# Mutating a minibinder against a putative fungal peroxiredoxin

The target is a putative peroxiredoxin from fungi: MSQEFPCRGSCCSVAPNLPLLPHPRTHIHIMAISKGDTIPSGEFAYVPYTGTDDPKVCGNPSKLSTSSWKGKKVVLFGVPGAFTKGCSERHLPAFVSGASELKGKGVDTIACLATNDMFVQSAWGSVHQVGDNVLMLSDSGLTWLKEAGLTVDLSAVGFGVRSARFAMIIDDLKVAYIGVEDSPSDVNVSSKEAVLAHL

The starting minibinder is: QEVIFVTVRHEEINGKNFLSLRISDVSYEGGEFKSEDVMVKFEVEESKLEEEFQKLLEVAEKIAEFFEKQGYAVDLLLRRPNNQ

Predicted structure:
Amino acid sequence: MSQEFPCRGSCCSVAPNLPLLPHPRTHIHIMAISKGDTIPSGEFAYVPYTGTDDPKVCGNPSKLSTSSWKGKKVVLFGVPGAFTKGCSERHLPAFVSGASELKGKGVDTIACLATNDMFVQSAWGSVHQVGDNVLMLSDSGLTWLKEAGLTVDLSAVGFGVRSARFAMIIDDLKVAYIGVEDSPSDVNVSSKEAVLAHL
Amino acid sequence: QEVIFVTVRHEEINGKNFLSLRISDVSYEGGEFKSEDVMVKFEVEESKLEEEFQKLLEVAEKIAEFFEKQGYAVDLLLRRPNNQ
């Protein structure tokens, strides 16, 4: 039954005084990208569709520059992690099954973005038989996502820093719609239905 | 093994403005994210929107600080259309 007071008045007081180090969370009011903004320029890694969804067939990685979307209408949606249950059962499948409808409304490209590397994204796309209907993009360095204000810190649940769950419509490099979820468990403003409603 | 999200959200639905404050206790269990939530949501006249948004943000900051002081991992999120 002893109390730990001996260090309060000297060397131990440093740790309690460090609460003045503002944590990035309360200072991280870096606003997410908004309607009317130009998207950050950057590159995503991906594996182009090989002609088959056999996950044992490995394609060669390539890069996709955001500049290639100039003059195009793009639907870009982000997920906290490939192969997770919510992403795999709800979010990606809806965009895969809805790809023809989206393209029928003038969408040139549908892309899924995560911080998983391009090989994980490619394998995940193969499992979902995305074919060439949905590009499976990687921002494993978090560079683009940080610039867009679309990261979420899931380290406390074992994921590290990830993409927020979001969907956006990009028209000639400008944001026409963006929905960013409050929680990675939600698929509401980032749903295929929400995107369709804003096309 | 959880993260607290404190979210201030502005939504425009059918020409009306709504503000909400949501506190989400998020965990990852059984291969999926799970959330236990408390939310308040209310309509705001456009003339009061920015004032009420800032007041709600101030409340959210205090709530986030409260949970941080209890040792939780906390993110304070700001969600609104830039829309114009």

Every structure and binding effect described here comes from prediction, not from measurement.

1. What does E68W/L76Q do to the starting binder, our first parent sequence? Its helical Glu68 forms a salt bridge with target Arg25, while Leu76, on strand 4, only grazes target Arg25 and His29. By the model, the mutant is about as likely to bind. Trp68 rests on target Pro24, Gln76 stays marginal, and binder Asp75 gains a hydrogen bond to the target's Asp153 backbone, perhaps an even trade.

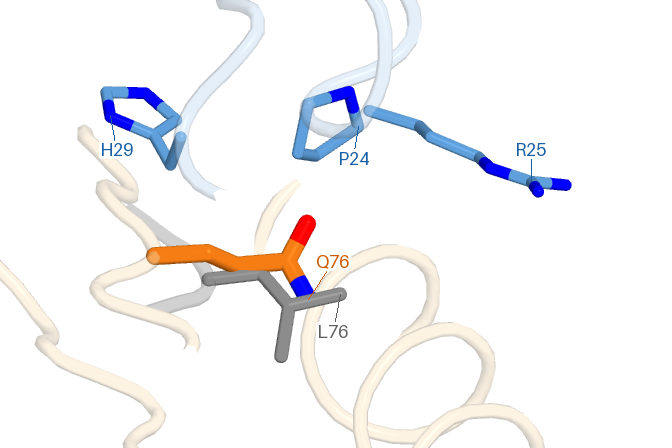
L76Q near target Pro24, Arg25 and His29, with the old side chain gray, the new one orange and target residues blue. Here and below, any dashes link polar atoms that lie close in one sampled model; the text counts only contacts that most of the models share.

2. What if E68A alone removes that salt bridge to target Arg25? The predicted chance of binding hardly moves. Ala68 makes no lasting contact with the target, so the bridge appears dispensable.

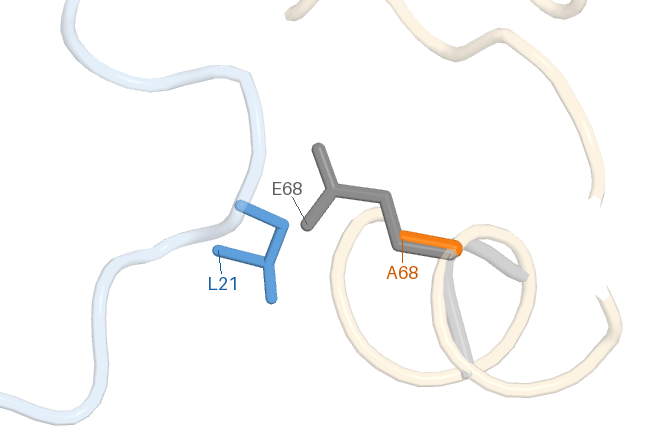
E68A near target Leu21, with the old binder overlaid on the new pose.

3. How does F5M fare on strand 1, where Phe5 lies against target Val152, Leu154 and Pro184? The model finds binding about equally likely. Met5 keeps Val152 and Pro184, and binder Asp75 again bonds to the target's Asp153 backbone. A flexible hydrophobic side chain can apparently stand in for the ring.

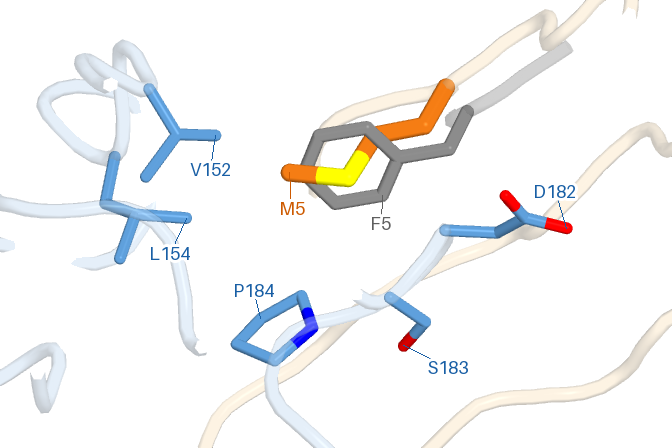
F5M beside target Val152, Leu154 and Pro184.

4. And F5K/E32Q, which replaces the same ring along with Glu32, a strand 3 residue touching target Lys85? This mutant is less likely to bind, by the model. It cannot be placed reliably on the target, so its contacts are unknown. A charge in the hydrophobic patch is a plausible cause, though E32Q may contribute.

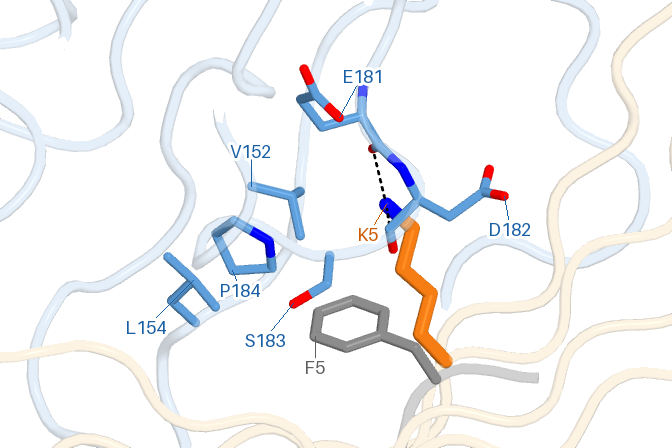
F5K with target Val152, Leu154 and Pro184.

5. What follows from T7R, given that Thr7 on strand 1 touches target Asp182? Predicted binding stays much the same. Arg7 still leans on Asp182 and hydrogen-bonds to its backbone. Binder Arg9 and Arg22 already pair with that carboxylate, which may leave little for a third arginine to add.

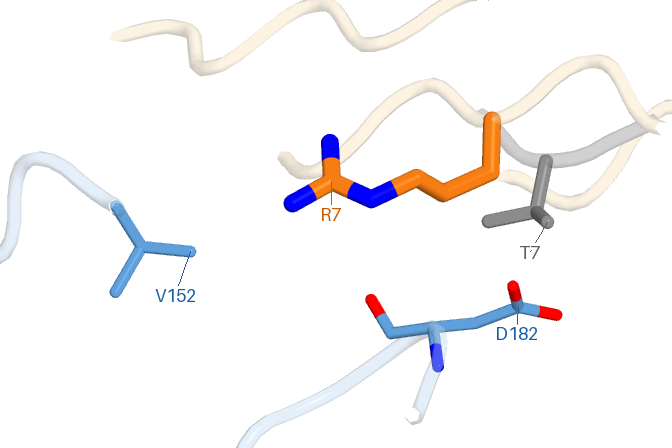
T7R beside target Val152 and Asp182.

6. What about E2M, in a loop where Glu2 only brushes target Ala156 and Val157? The model makes binding less likely. Met2 brushes the same two residues just as lightly, so the contacts do not explain the loss.

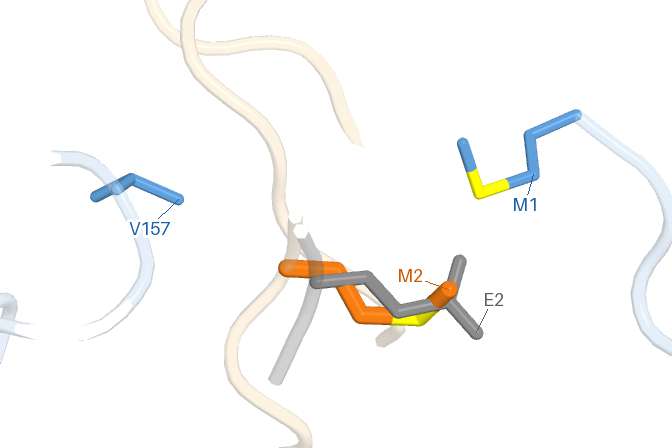
E2M with target Met1 and Val157.

7. What happens with F5D/S35F, which changes the ring on the target's Val152 patch and a strand 3 serine at the fringe of target Ser183 and Ser185? Binding becomes less likely in the model. The binder shifts: Asp5 scarcely reaches Val152, Phe35 meets target Asp182 and Ser183, and binder Arg22 loses its salt bridge to target Asp186. As with lysine, a charge at position 5 is suspect, but neither is tested alone.

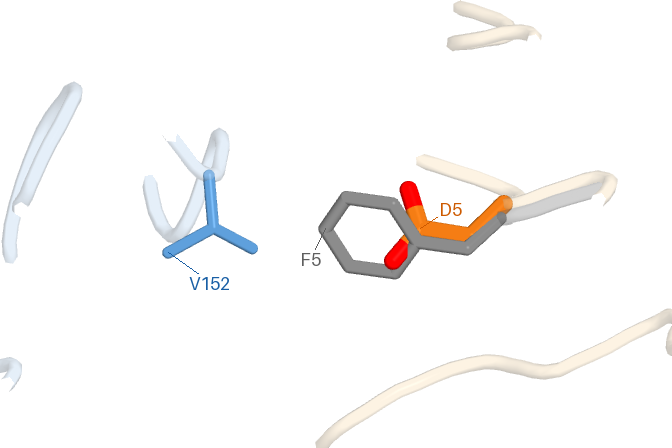
F5D near target Val152, with the old binder overlaid on the new pose.

8. How do two tyrosines, E68Y/R79Y, compare with Glu68 bridging to target Arg25 and strand 4's Arg79 touching target Val180? They leave the modelled likelihood of binding about level. Tyr68 finds target Leu21 and Pro22, and Tyr79 target Ala32 and Val180, while binder Phe5 loses target Pro184. Gains and losses may cancel.

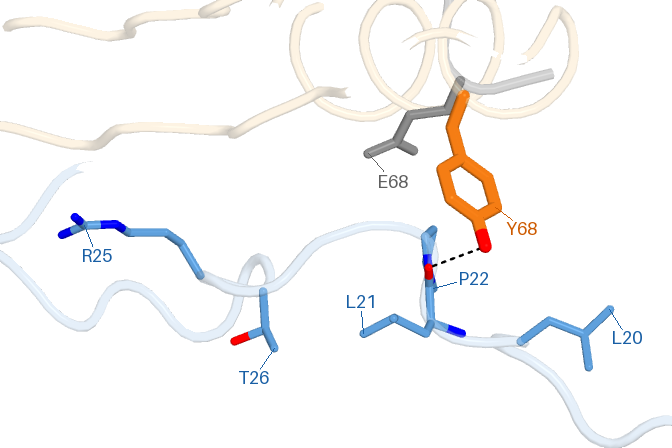
E68Y among target Leu21, Pro22 and Arg25.

9. Where does V26Q/R79M lead, when Val26 on strand 2 sits against target Pro184 and Arg79 against target Val180? By the model, this pair is less likely to bind. No dependable arrangement of the complex emerges. Polar glutamine may suit the nonpolar proline ring poorly, but its effect cannot be separated from that of Met79.

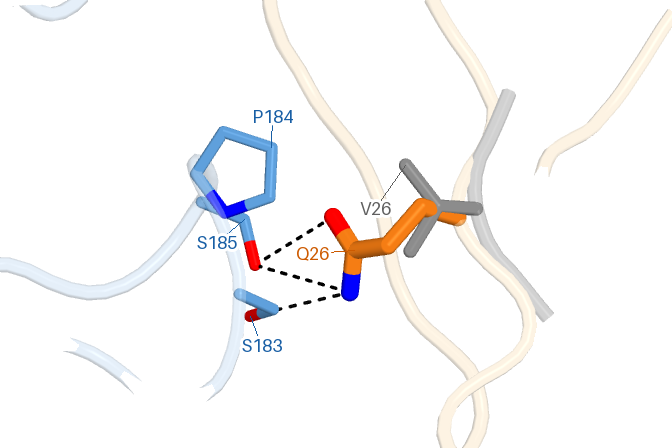
V26Q with target Ser183, Pro184 and Ser185.

10. What if V26F puts a ring in place of the valine on target Pro184? The mutant is predicted to be about as likely to bind as the parent sequence. The binder shifts, and Phe26 covers target Leu154, Pro184 and Ser185. However, binder Phe5 and Phe33 both lose Leu154, and binder Gly31 loses its backbone bond to target Lys85. The extra bulk seems mainly to redistribute contacts.

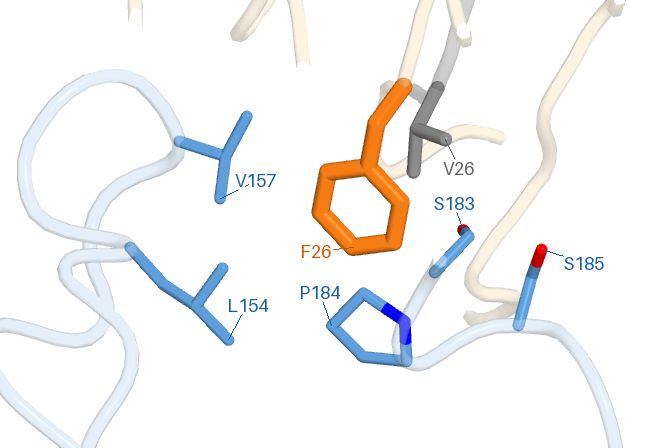
V26F beside target Leu154, Pro184 and Ser185.

11. What should we expect of S24R/R80A? Ser24 on strand 2 just skims target Ser183, and loop residue Arg80 has no persistent partner. The model rates binding less likely. Arg24 does hydrogen-bond to Ser183 and pair with target Asp186, and Ala80 grazes target Met31 and Ser34, but the binder moves and its Phe5 leaves target Leu154. New polar bonds may not repay disturbed packing, though either mutation could be responsible.

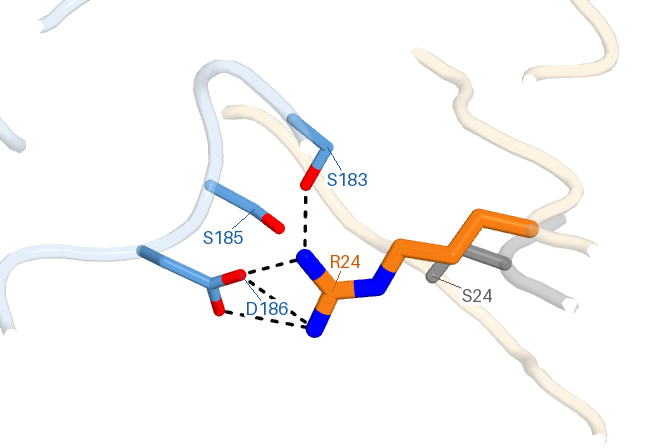
S24R with target Ser183, Ser185 and Asp186.

12. What comes of Y28F, which takes the hydroxyl off a strand 2 tyrosine lying against target Phe159? The mutant is more likely to bind, by the model, and becomes the parent sequence. Phe28 keeps Phe159 and adds target Thr84, although binder Glu32 now sits near the like-charged target Glu89. A wholly nonpolar ring probably settles more easily against this surface.

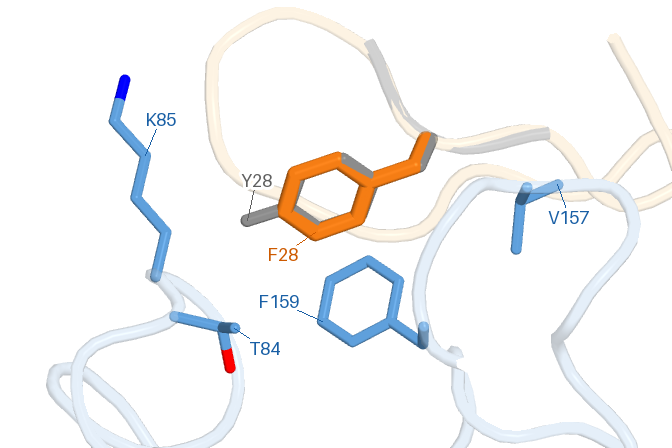
Y28F among target Thr84, Lys85, Val157 and Phe159.

13. How does this parent sequence respond to E68A/D75N? Here Glu68 touches target Thr26, and Asp75 on strand 4 hovers by target His29, Val152 and Asp153. Binding is far more likely in the model, and both mutations are carried forward. Asn75 hydrogen-bonds to His29 and the Asp153 backbone, and Ala68 meets target His23. The backbones of binder Gly71 and Val74 bond to target Arg25, and binder Ser35 bonds to target Ser185. A neutral amide plausibly avoids repulsion from Asp153 while supplying a hydrogen bond donor. E68A alone did little earlier, which points toward D75N, but the two may cooperate.

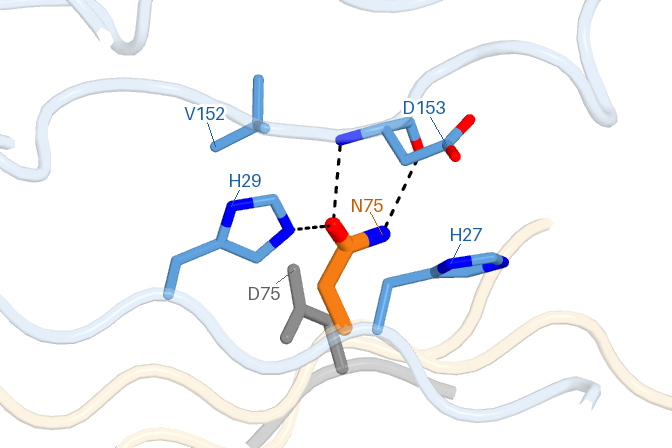
D75N among target His27, His29, Val152 and Asp153.

14. What is the effect of V74E/P81V? Val74 on strand 4 pairs its backbone with target Arg25 and His27 and rests on target Thr26, while loop residue Pro81 grazes target Ser34. The model judges this mutant far less likely to bind. Glu74 holds no stable contact, binder Ala68 and Gly71 lose their partners, and Val81 only skims target Val180 and Asp182. Valine favors strands, so replacing it may undo the pairing, although losing the rigid proline could also matter.

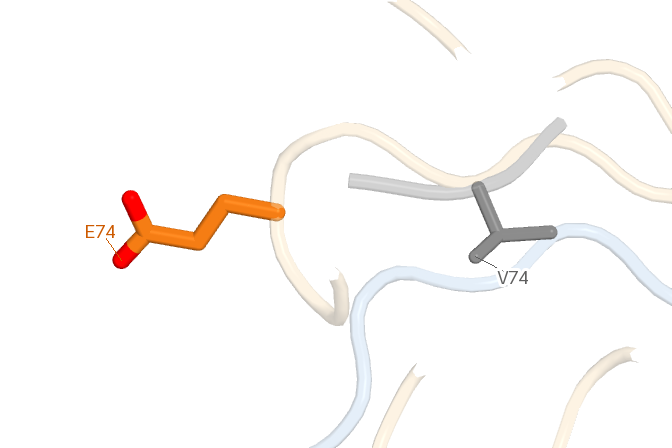
V74E, with the old binder overlaid on the new pose.

15. What about two isoleucines, N75I/N82I? Asn75 hydrogen-bonds to target His29 and Asp153, and loop residue Asn82 to target Ala32, Ser34 and Asp37. The predicted likelihood of binding falls. Ile75 makes only glancing contacts, Ile82 simply rests on Ser34, and binder Arg9 loses its bond to the target's Val180 backbone. Hydrocarbon side chains cannot replace the amides' hydrogen bonds, a likely cost at one or both sites.

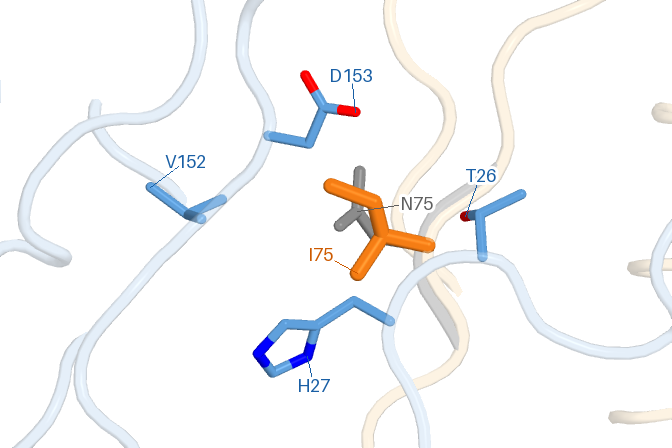
N75I near target His27, Val152 and Asp153, with the old binder overlaid on the new pose.

16. And if N82Q lengthens just the asparagine that bonds to target Ala32, Ser34 and Asp37? By the model, binding is about as likely as before. Gln82 retains only the bond from its backbone to Ser34. The side-chain bonds here therefore look expendable, hinting that position 75 mattered more in the previous mutant.

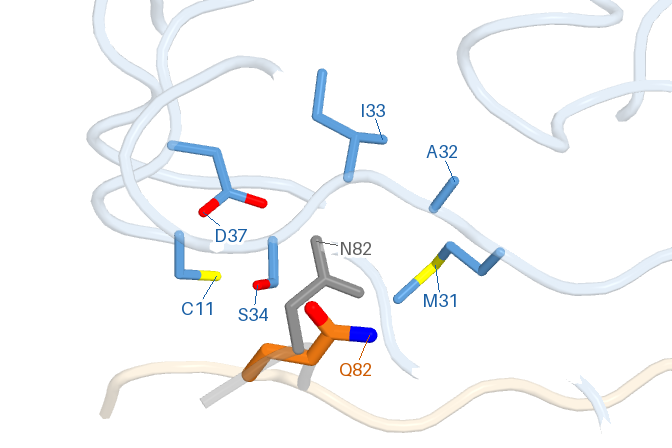
N82Q beside target Ala32, Ser34 and Asp37.

17. How does F33Y/G71Y turn out? Phe33 on strand 3 nestles among target Pro80, Leu154, Phe159, Pro184 and Ser185, and the backbone of loop residue Gly71 bonds to target Arg25. Binding is predicted to be far less likely. Tyr33 loses Pro80 and Tyr71 meets target His23. Binder Val74 loses target Thr26, binder Asn75 loses its bond to target His29, and binder Leu78 gains a backbone bond to target Ile30, suggesting altered strand pairing. A hydroxyl in a largely nonpolar pocket, a loop deprived of flexible glycine, or both could be the cause.

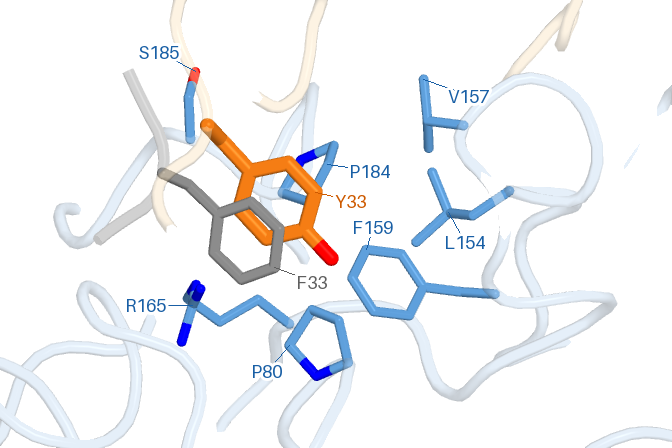
F33Y among target Pro80, Leu154, Phe159, Pro184 and Ser185.

18. What does P81N do, where the loop proline scarcely reaches target Ser34? The model's chance of binding is essentially unchanged. Asn81 lies on target Met31, and binder Arg79 and Gln84 gain hydrogen bonds to target Glu181 and His198 respectively, while binder Asn82 loses those to target Ser34 and Asp37. This tail seems able to exchange partners at little cost.

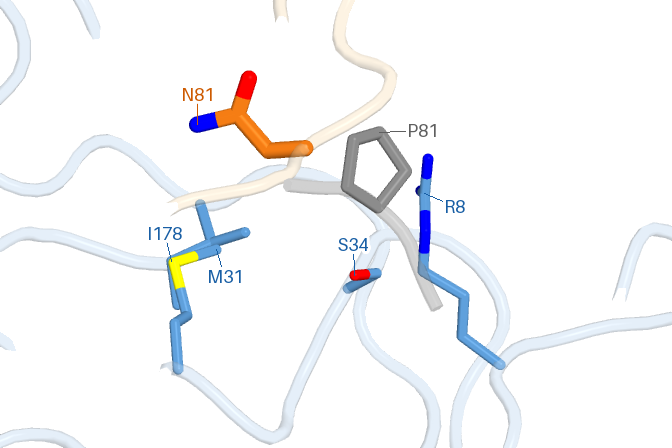
P81N near target Met31 and Ser34.

The best design overall carries Y28F/E68A/D75N and is, by the model, far more likely to bind than the starting one: QEVIFVTVRHEEINGKNFLSLRISDVSFEGGEFKSEDVMVKFEVEESKLEEEFQKLLEVAEKIAEFFAKQGYAVNLLLRRPNNQ

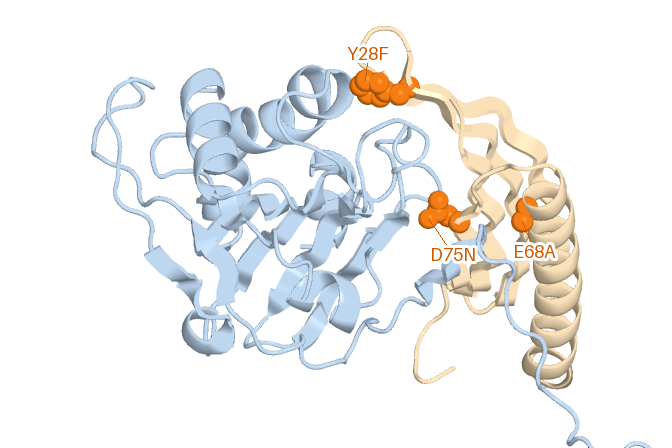
The whole final complex, with the target pale blue, the binder pale orange and the side chains changed by Y28F/E68A/D75N as orange spheres.

So what does this target want from a binder? The predictions favor a strand, binder residues 74 to 78, that pairs backbone to backbone with target Arg25 through Met31. They favor valine at 74 and a neutral, hydrogen-bonding asparagine at 75, facing target His29 and Asp153. They also favor nonpolar side chains over the surface around target Leu154, Phe159 and Pro184: phenylalanine or methionine at binder position 5, valine or phenylalanine at 26, and phenylalanine at 28 and 33. Binder Arg9 and Arg22, never mutated, complement the target's acidic Asp182 and Asp186 region. Binder position 68 accepts small or large side chains, and 81 and 82 tolerate amide substitutions.

The predictions disfavor methionine at binder position 2, for no evident reason. On the weaker evidence of paired mutations, they also argue against charge at 5 or 74, arginine at 24, glutamine at 26, isoleucine at 75 and tyrosine at 33 or 71. Added contacts bring no predicted gain here when they displace the existing hydrophobic packing or strand pairing.